Designing a minibinder against ribosomal RNA small subunit methyltransferase E

The target is ribosomal RNA small subunit methyltransferase E from a Saprospiraceae bacterium. Its site is largely helical, with a hydrophobic patch and several charged loop residues.

Target sequence: MNLFQGIQTNNFFLIQDEKEIHHCIHVTRHKINDEILVTDFNGMIIKARIVKISKEEIQTEIISTYVEHKLSAKITIGISLAQSSDRFEWFLEKVTEIGVDKVVPLICKRTENTKNKLERWQKIILASSKQCLRPTLLTISEPIKFSEIFKTSQPEQRYICHCEDSTLPYIGKMYQPEKEVLVLIGPEGDFTNDEIEMAKSSKFKEASLGKERLRMETAGVVASVILKTISNIQ

Starting binder sequence: GEEFRRFLRDSIEYLREALADDDDDASEEQRERRREEAHALFREASRVFAEAAKEGGLDDEEDQELAVEFARLFVRYLDKVDR

Predicted structure:
Amino acid sequence: MNLFQGIQTNNFFLIQDEKEIHHCIHVTRHKINDEILVTDFNGMIIKARIVKISKEEIQTEIISTYVEHKLSAKITIGISLAQSSDRFEWFLEKVTEIGVDKVVPLICKRTENTKNKLERWQKIILASSKQCLRPTLLTISEPIKFSEIFKTSQPEQRYICHCEDSTLPYIGKMYQPEKEVLVLIGPEGDFTNDEIEMAKSSKFKEASLGKERLRMETAGVVASVILKTISNIQ
Amino acid sequence: GEEFRRFLRDSIEYLREALADDDDDASEEQRERRREEAHALFREASRVFAEAAKEGGLDDEEDQELAVEFARLFVRYLDKVDR
Repeated sequence: MNLFQGIQTNNFFLIQDEKEIHHCIHVTRHKINDEILVTDFNGMIIKARIVKISKEEIQTEIISTYVEHKLSAKITIGISLAQSSDRFEWFLEKVTEIGVDKVVPLICKRTENTKNKLERWQKIILASSKQCLRPTLLTISEPIKFSEIFKTSQPEQRYICHCEDSTLPYIGKMYQPEKEVLVLIGPEGDFTNDEIEMAKSSKFKEASLGKERLRMETAGVVASVILKTISNIQ
Repeated sequence: GEEFRRFLRDSIEYLREALADDDDDASEEQRERRREEAHALFREASRVFAEAAKEGGLDDEEDQELAVEFARLFVRYLDKVDR
């Protein structure tokens, strides 16, 4: 069953975006009386029946709630831009599926690719959310310099993951799922010692994702899996 | 706890076998079934990890290494089923 973006009014759910209408009618070939999924990405996916089609909108009647977002503490990943744009886009797809709430792209000392592709990233997140039937959108910001993350409001629970010290505690041991979290993941060359010290001065705790070195985008997804599996209740 | 370790060992074995399977000619129906299996595994993992965290079961270094290995293999499996 296909998912389309729209807005809810009183008794109806309306699809008014030209691209959404075209996709619904001409690509997926839906007709009056067809049942579809609709969302405004505000926490619900609605099963609805098409009752009217025009050039300006598709009007649907609400049948039932199909998916409802369950409240949970926010998970934010601050992660370096990847040298490969394709691997960063892969990261965005996977953390959308896993259920990460926010991504803050970072430009660290050892970050090699600094290209800002915000519109492209938002399209990937939207497409991934539709594919996995997610009732909310992961938010992504423009890239910021690593030092700027410490000038924003930060949750009480804060971790910086790196490989400089093999004795670091496992993040899964420290994570408290009822509290919001910010986790920092470094570039391919890892964080510098100065960056780690800056984070520690801002009360970030150093954490491990295990003994083996991971590619940065893989580390970001692995961290997300660990946190989300601890925080999920079926 | 014991359920946590059993789940991880069973899941790691499953994922290793699934990743070793050279399935270049998989049908679209087979790929969809694998996506459903991945989602089911993630839901079961969520239940088991949440209980272990409440019981302090993530304190043991062996359990931590199993948890990381599961996460790595699961991420690779997600990547494979999307191809």

The 83-residue binder meets the target's nonpolar Val222, Val225, Ile226 and Ile230 mainly through helices 2 and 3, and helix 3 also reaches the target loops carrying Tyr170 and Glu212. All structures are predicted, and effects on binding are computed from them rather than measured.

1. Problem: How does the starting design fare with S46D in helix 2 and E65K, A71G and R72K in helix 3? Solution: It underperforms badly in silico, and no reliable complex is predicted. Binder Glu65 had a salt bridge with target Lys211, which lysine may repel, and glycine may loosen the helix, but no single change can be blamed.

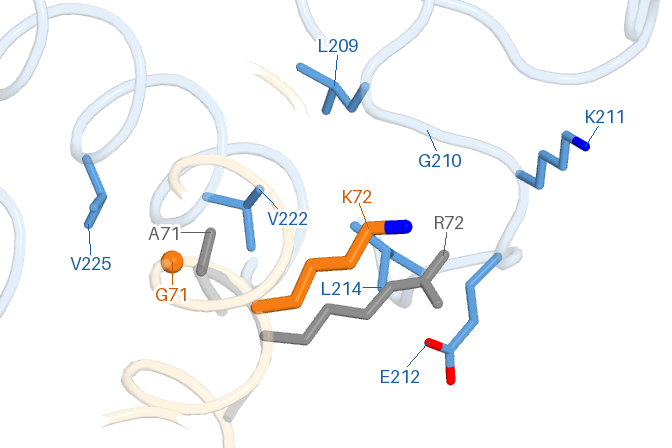
R72K and A71G near target Glu212, Leu214 and Val225, with old side chains gray, new ones orange and target residues blue. The close-ups each come from a single predicted structure, whose polar contacts are dashed; only those that persist from model to model count as bonds in the text.

2. Problem: What does A71L do alone? Solution: It is strongly disfavored by the calculation. Binder Ala71 sits against target Val225 and Ile226, and with leucine the binder cannot be placed with confidence. Although the patch is hydrophobic, it probably leaves little room here.

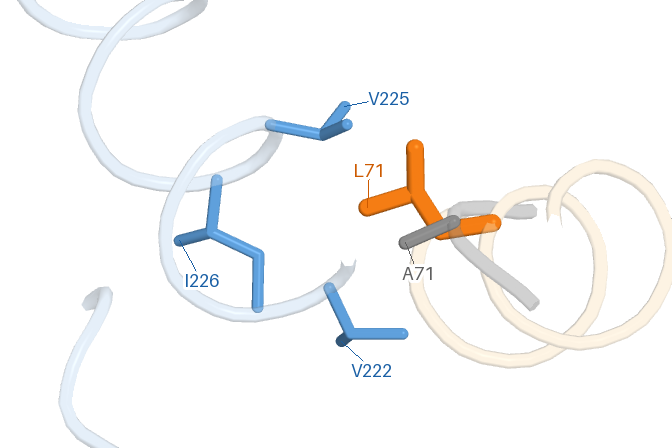
A71L beside target Val222, Val225 and Ile226.

3. Problem: What follows from F49A and A53I in helix 2, together with A71R and R72K? Solution: The set is computed to be highly unfavorable, and its binding mode is uncertain. Removing the binder ring that lay on target Thr229 and Ile230 could contribute, as could pushing a long, charged arginine toward target Val225 and Ile226.

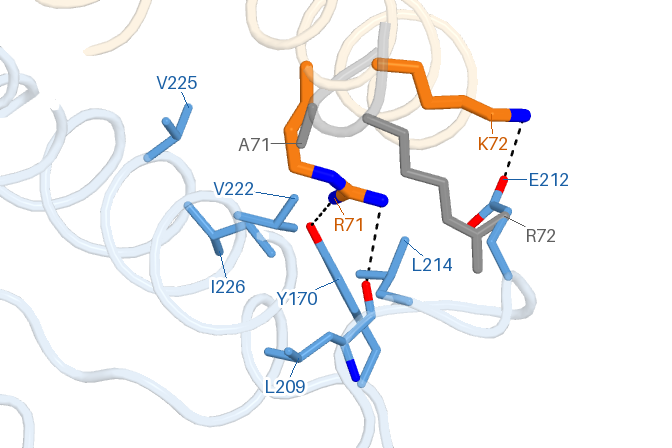
A71R and R72K with target Glu212, Leu214, Val225 and Ile226.

4. Problem: How does R72N compare with the running best, still the starting design? Solution: It underperforms by a wide margin in silico. Binder Arg72 lay along target Glu212 and Leu214 and hydrogen-bonded to the Glu212 backbone. Asparagine yields no dependable complex, perhaps because a short polar group cannot replace the nonpolar part of arginine's side chain.

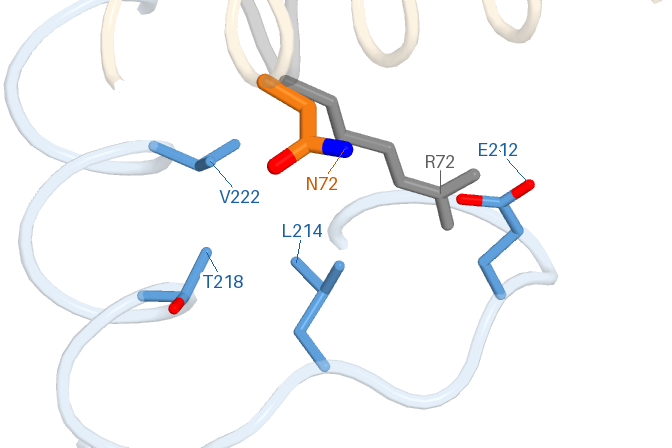
R72N near target Glu212, Leu214 and Val222.

5. Problem: What is the effect of A50S in helix 2, L58V in the following loop, and A67G and D79E in helix 3? Solution: This step is disfavored by the calculation. Binder Glu79 keeps the contact with target Trp90, adding a salt bridge to Arg215 and a hydrogen bond to Thr218. However, binder Val58 no longer rests on target Ile230, and Gly67 loses a faint contact with target Tyr170. These losses may outweigh the polar gains.

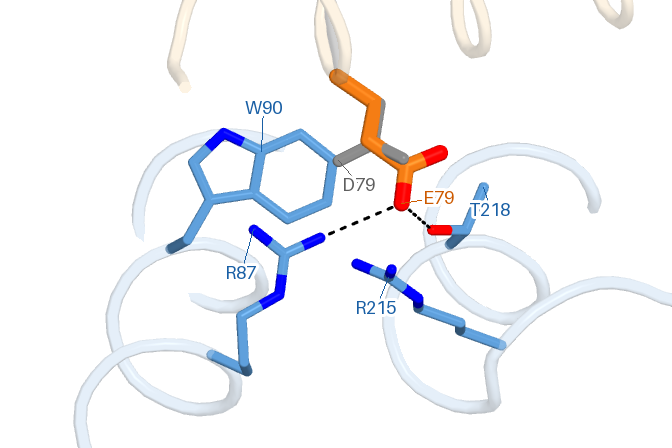
D79E with target Trp90, Arg215 and Thr218, the old binder overlaid on the new pose.

6. Problem: What happens with V68A in helix 3? Solution: It far outperforms the starting design in silico and becomes the running best. Valine touched target Tyr170 and Leu209, whereas alanine touches only Tyr170. Binder Ala67 now also settles against Tyr170, and binder Glu65 against target Lys211, suggesting that a smaller side chain lets the helix seat better on these loops.

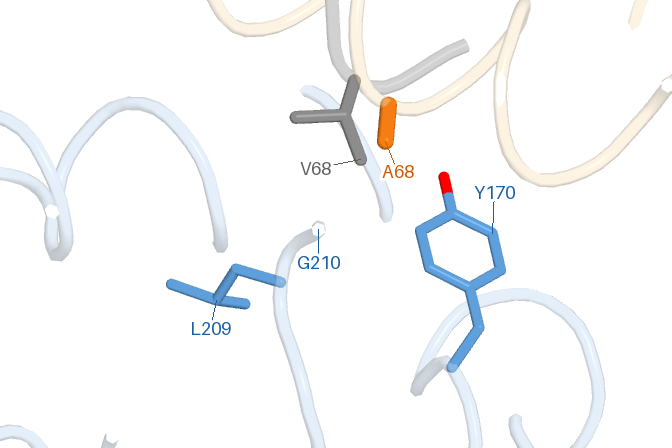
V68A beside target Tyr170, Leu209 and Gly210.

7. Problem: How does A68W fare at the same position? Solution: The calculation strongly disfavors it. Tryptophan only grazes target Tyr170, while binder Ala67 loses its packing there and binder Leu58 leaves target Gly172 and Ile230. The bulky ring probably props the surfaces apart.

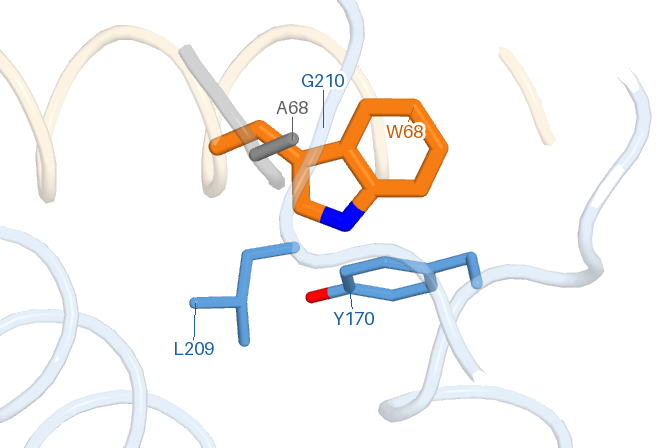
A68W beside target Tyr170, Leu209 and Gly210.

8. Problem: What comes of combining F42I, A53D, A68I and the C-terminal R83W? Solution: The design underperforms severely in silico, with no trustworthy placement. Binder Phe42 in helix 2 had covered target Ile98, Val225, Lys228 and Thr229. Isoleucine may fit there poorly, or may crowd position 68, but the effects cannot be separated.

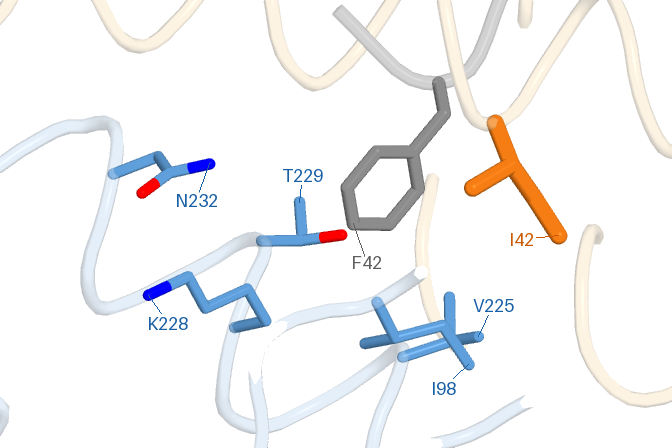
F42I among target Ile98, Val225, Lys228 and Thr229.

9. Problem: What does A67F do in helix 3? Solution: It is computed to be favorable and joins V68A in the running best. Alanine reached only target Tyr170, while phenylalanine also spans Ile226, Thr229 and Ile230, plausibly burying more nonpolar surface. Binder His39 and Ser46 gain hydrogen bonds to target Glu97 and the Thr229 backbone, respectively, although binder Phe49 and Leu58 give up some packing.

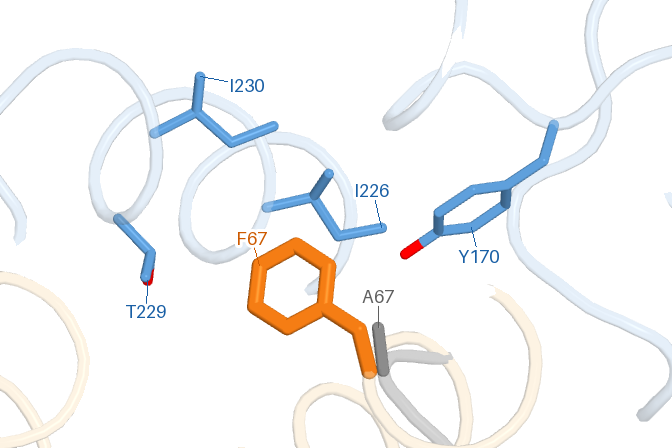
A67F with target Tyr170, Ile226, Thr229 and Ile230.

10. Problem: How do F42A, F67W, A68I and R72Y perform together? Solution: They are heavily disfavored by the calculation, and no convincing complex emerges. Alanine removes the binder ring that met target Ile98 and Val225, while the other changes may overcrowd the face of helix 3.

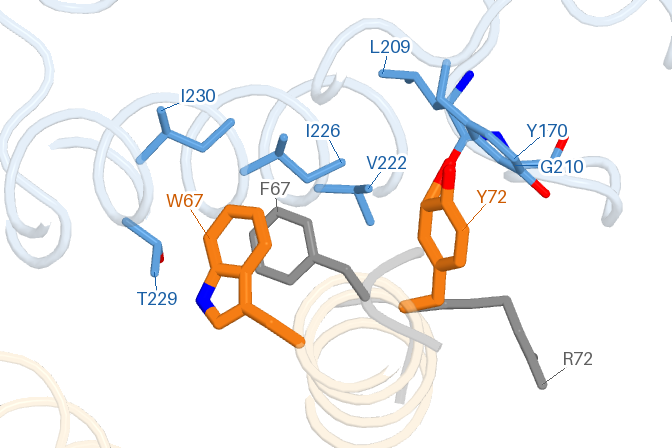
R72Y and F67W near target Tyr170, Leu209, Val222 and Ile226.

11. Problem: What is the result of F67V alone? Solution: It is computed to be very unfavorable. Valine retains target Thr229 but loses Tyr170, Ile226 and Ile230, and the hydrogen bonds gained in step 9 disappear. Like alanine, it seems too short to bridge the patch.

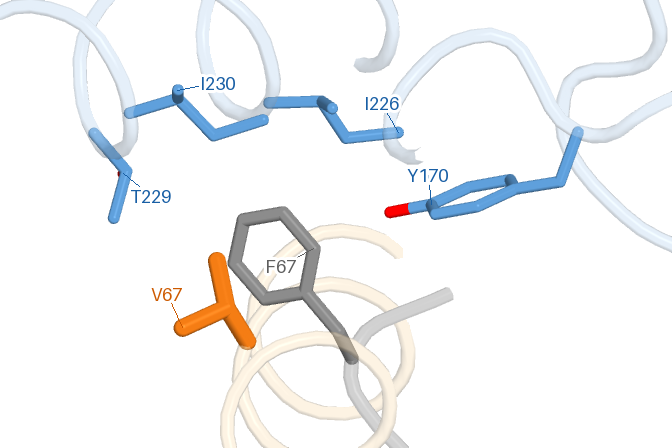
F67V with target Tyr170, Ile226, Thr229 and Ile230.

12. Problem: How does R72V compare with the running best? Solution: It is computed to be roughly neutral and is not kept. Binder Arg72 touched target Glu212 and Leu214; valine touches Leu214 and Val222, while binder Arg76 forms a salt bridge with Glu212. Nonpolar contact may explain why valine is tolerated where asparagine was not, though that test used an earlier design.

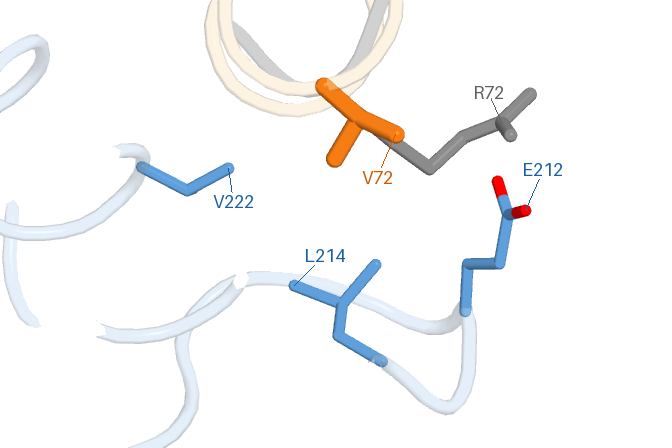
R72V near target Glu212, Leu214 and Val222.

13. Problem: What if R72V comes with F42M and R47E in helix 2 and V81I in helix 3? Solution: This combination outperforms the running best in silico, and all four changes carry forward. Binder Val72 and Arg76 behave as in step 12. Binder Met42 keeps target Val225 and Lys228 but gives up Ile98 and Thr229, while binder positions 47 and 81 make no lasting target contact before or after. The contacts do not explain the gain.

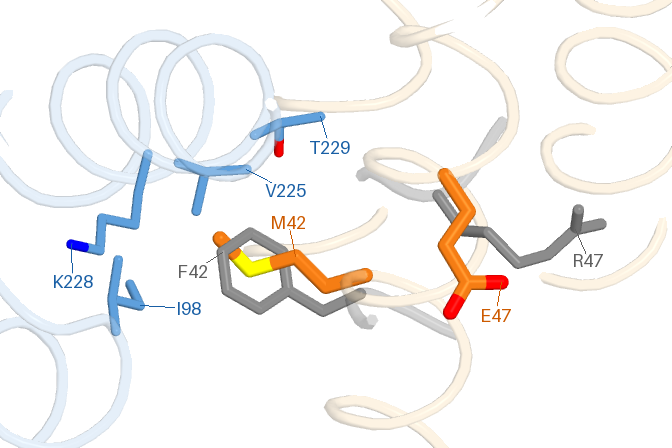
F42M and R47E, shown with target Ile98, Val225, Lys228 and Thr229.

14. Problem: What do A45L and F49Y in helix 2 do alongside R76E and D82H in helix 3? Solution: The calculation disfavors them by a large margin. Binder Leu45 and Tyr49 add packing on target Thr229, but Glu76 loses the salt bridge to target Glu212. Binder His82 trades aspartate's links to target Trp90 and Lys94 for a hydrogen bond to Glu97. The lost charge pairs are a plausible cause.

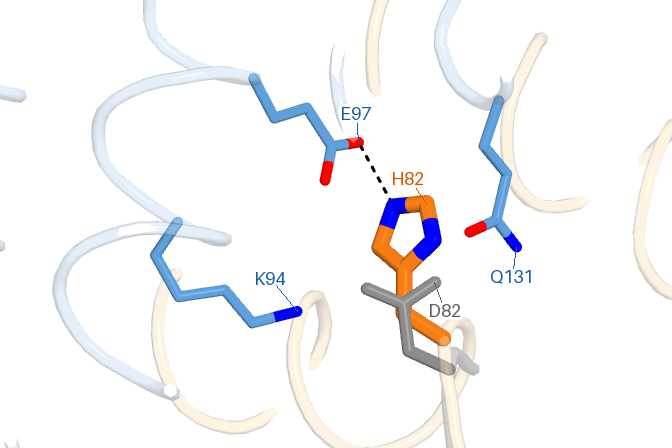
D82H with target Lys94, Glu97 and Gln131, the old binder overlaid on the new pose.

15. Problem: How does A71D fare in helix 3? Solution: It underperforms in silico. Aspartate touches target Val225 as well as Ile226, but binder Phe67 loses target Tyr170 and Ile226. Burying a charge on this nonpolar surface is probably costly, and the added bulk may displace the ring.

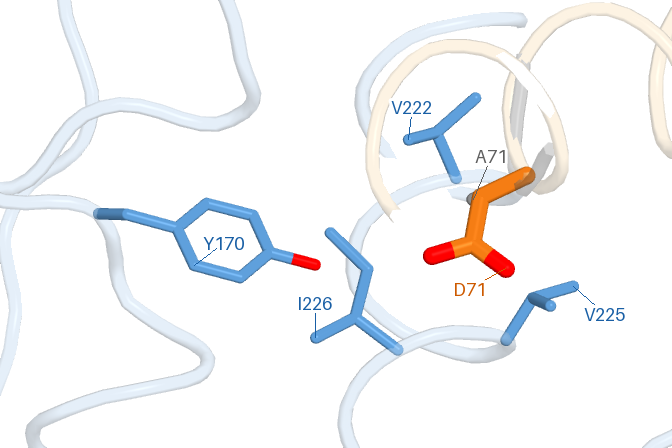
A71D near target Tyr170, Val225 and Ile226.

The overall best is the design from step 13, which carries F42M, R47E, A67F, V68A, R72V and V81I. It far outperforms the start in silico, and its interface is predicted with confidence.

Final binder sequence: GEEFRRFLRDSIEYLREALADDDDDASEEQRERRREEAHALMREASEVFAEAAKEGGLDDEEDQELFAEFAVLFVRYLDKIDR

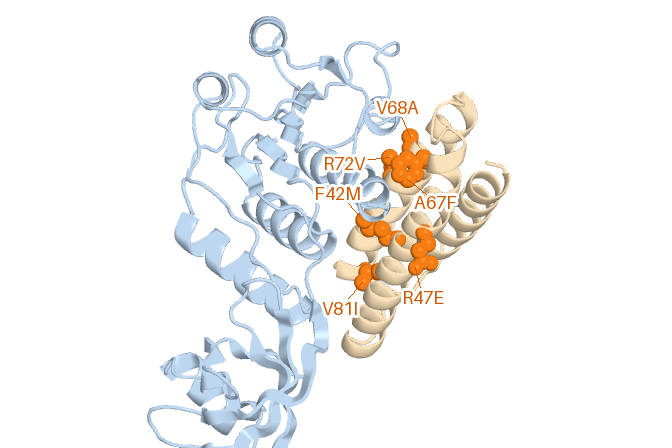
The final complex, with the target pale blue, the binder pale orange and side chains that differ from the start as orange spheres.

The predictions favor a binder whose helix 3 matches the target's hydrophobic patch in shape. Binder position 67 is best served by phenylalanine, reaching from target Tyr170 to Ile230, and positions 68 and 71 by alanine. Position 72 accepts valine or arginine against target Leu214. Binder Met42, Phe49, Phe74 and Val75 extend the nonpolar face.

Around that face, the modelled salt bridges join binder Asp59, Glu65, Arg76, Asp79 and Asp82 to target Lys173, Lys211, Glu212, Arg87 and Lys94, respectively, though none is tested alone. In the binder, the predictions argue against a short side chain at 67, bulk at 68, bulk or charge at 71 and asparagine at 72, and more tentatively against reversing the charges at 65 and 76.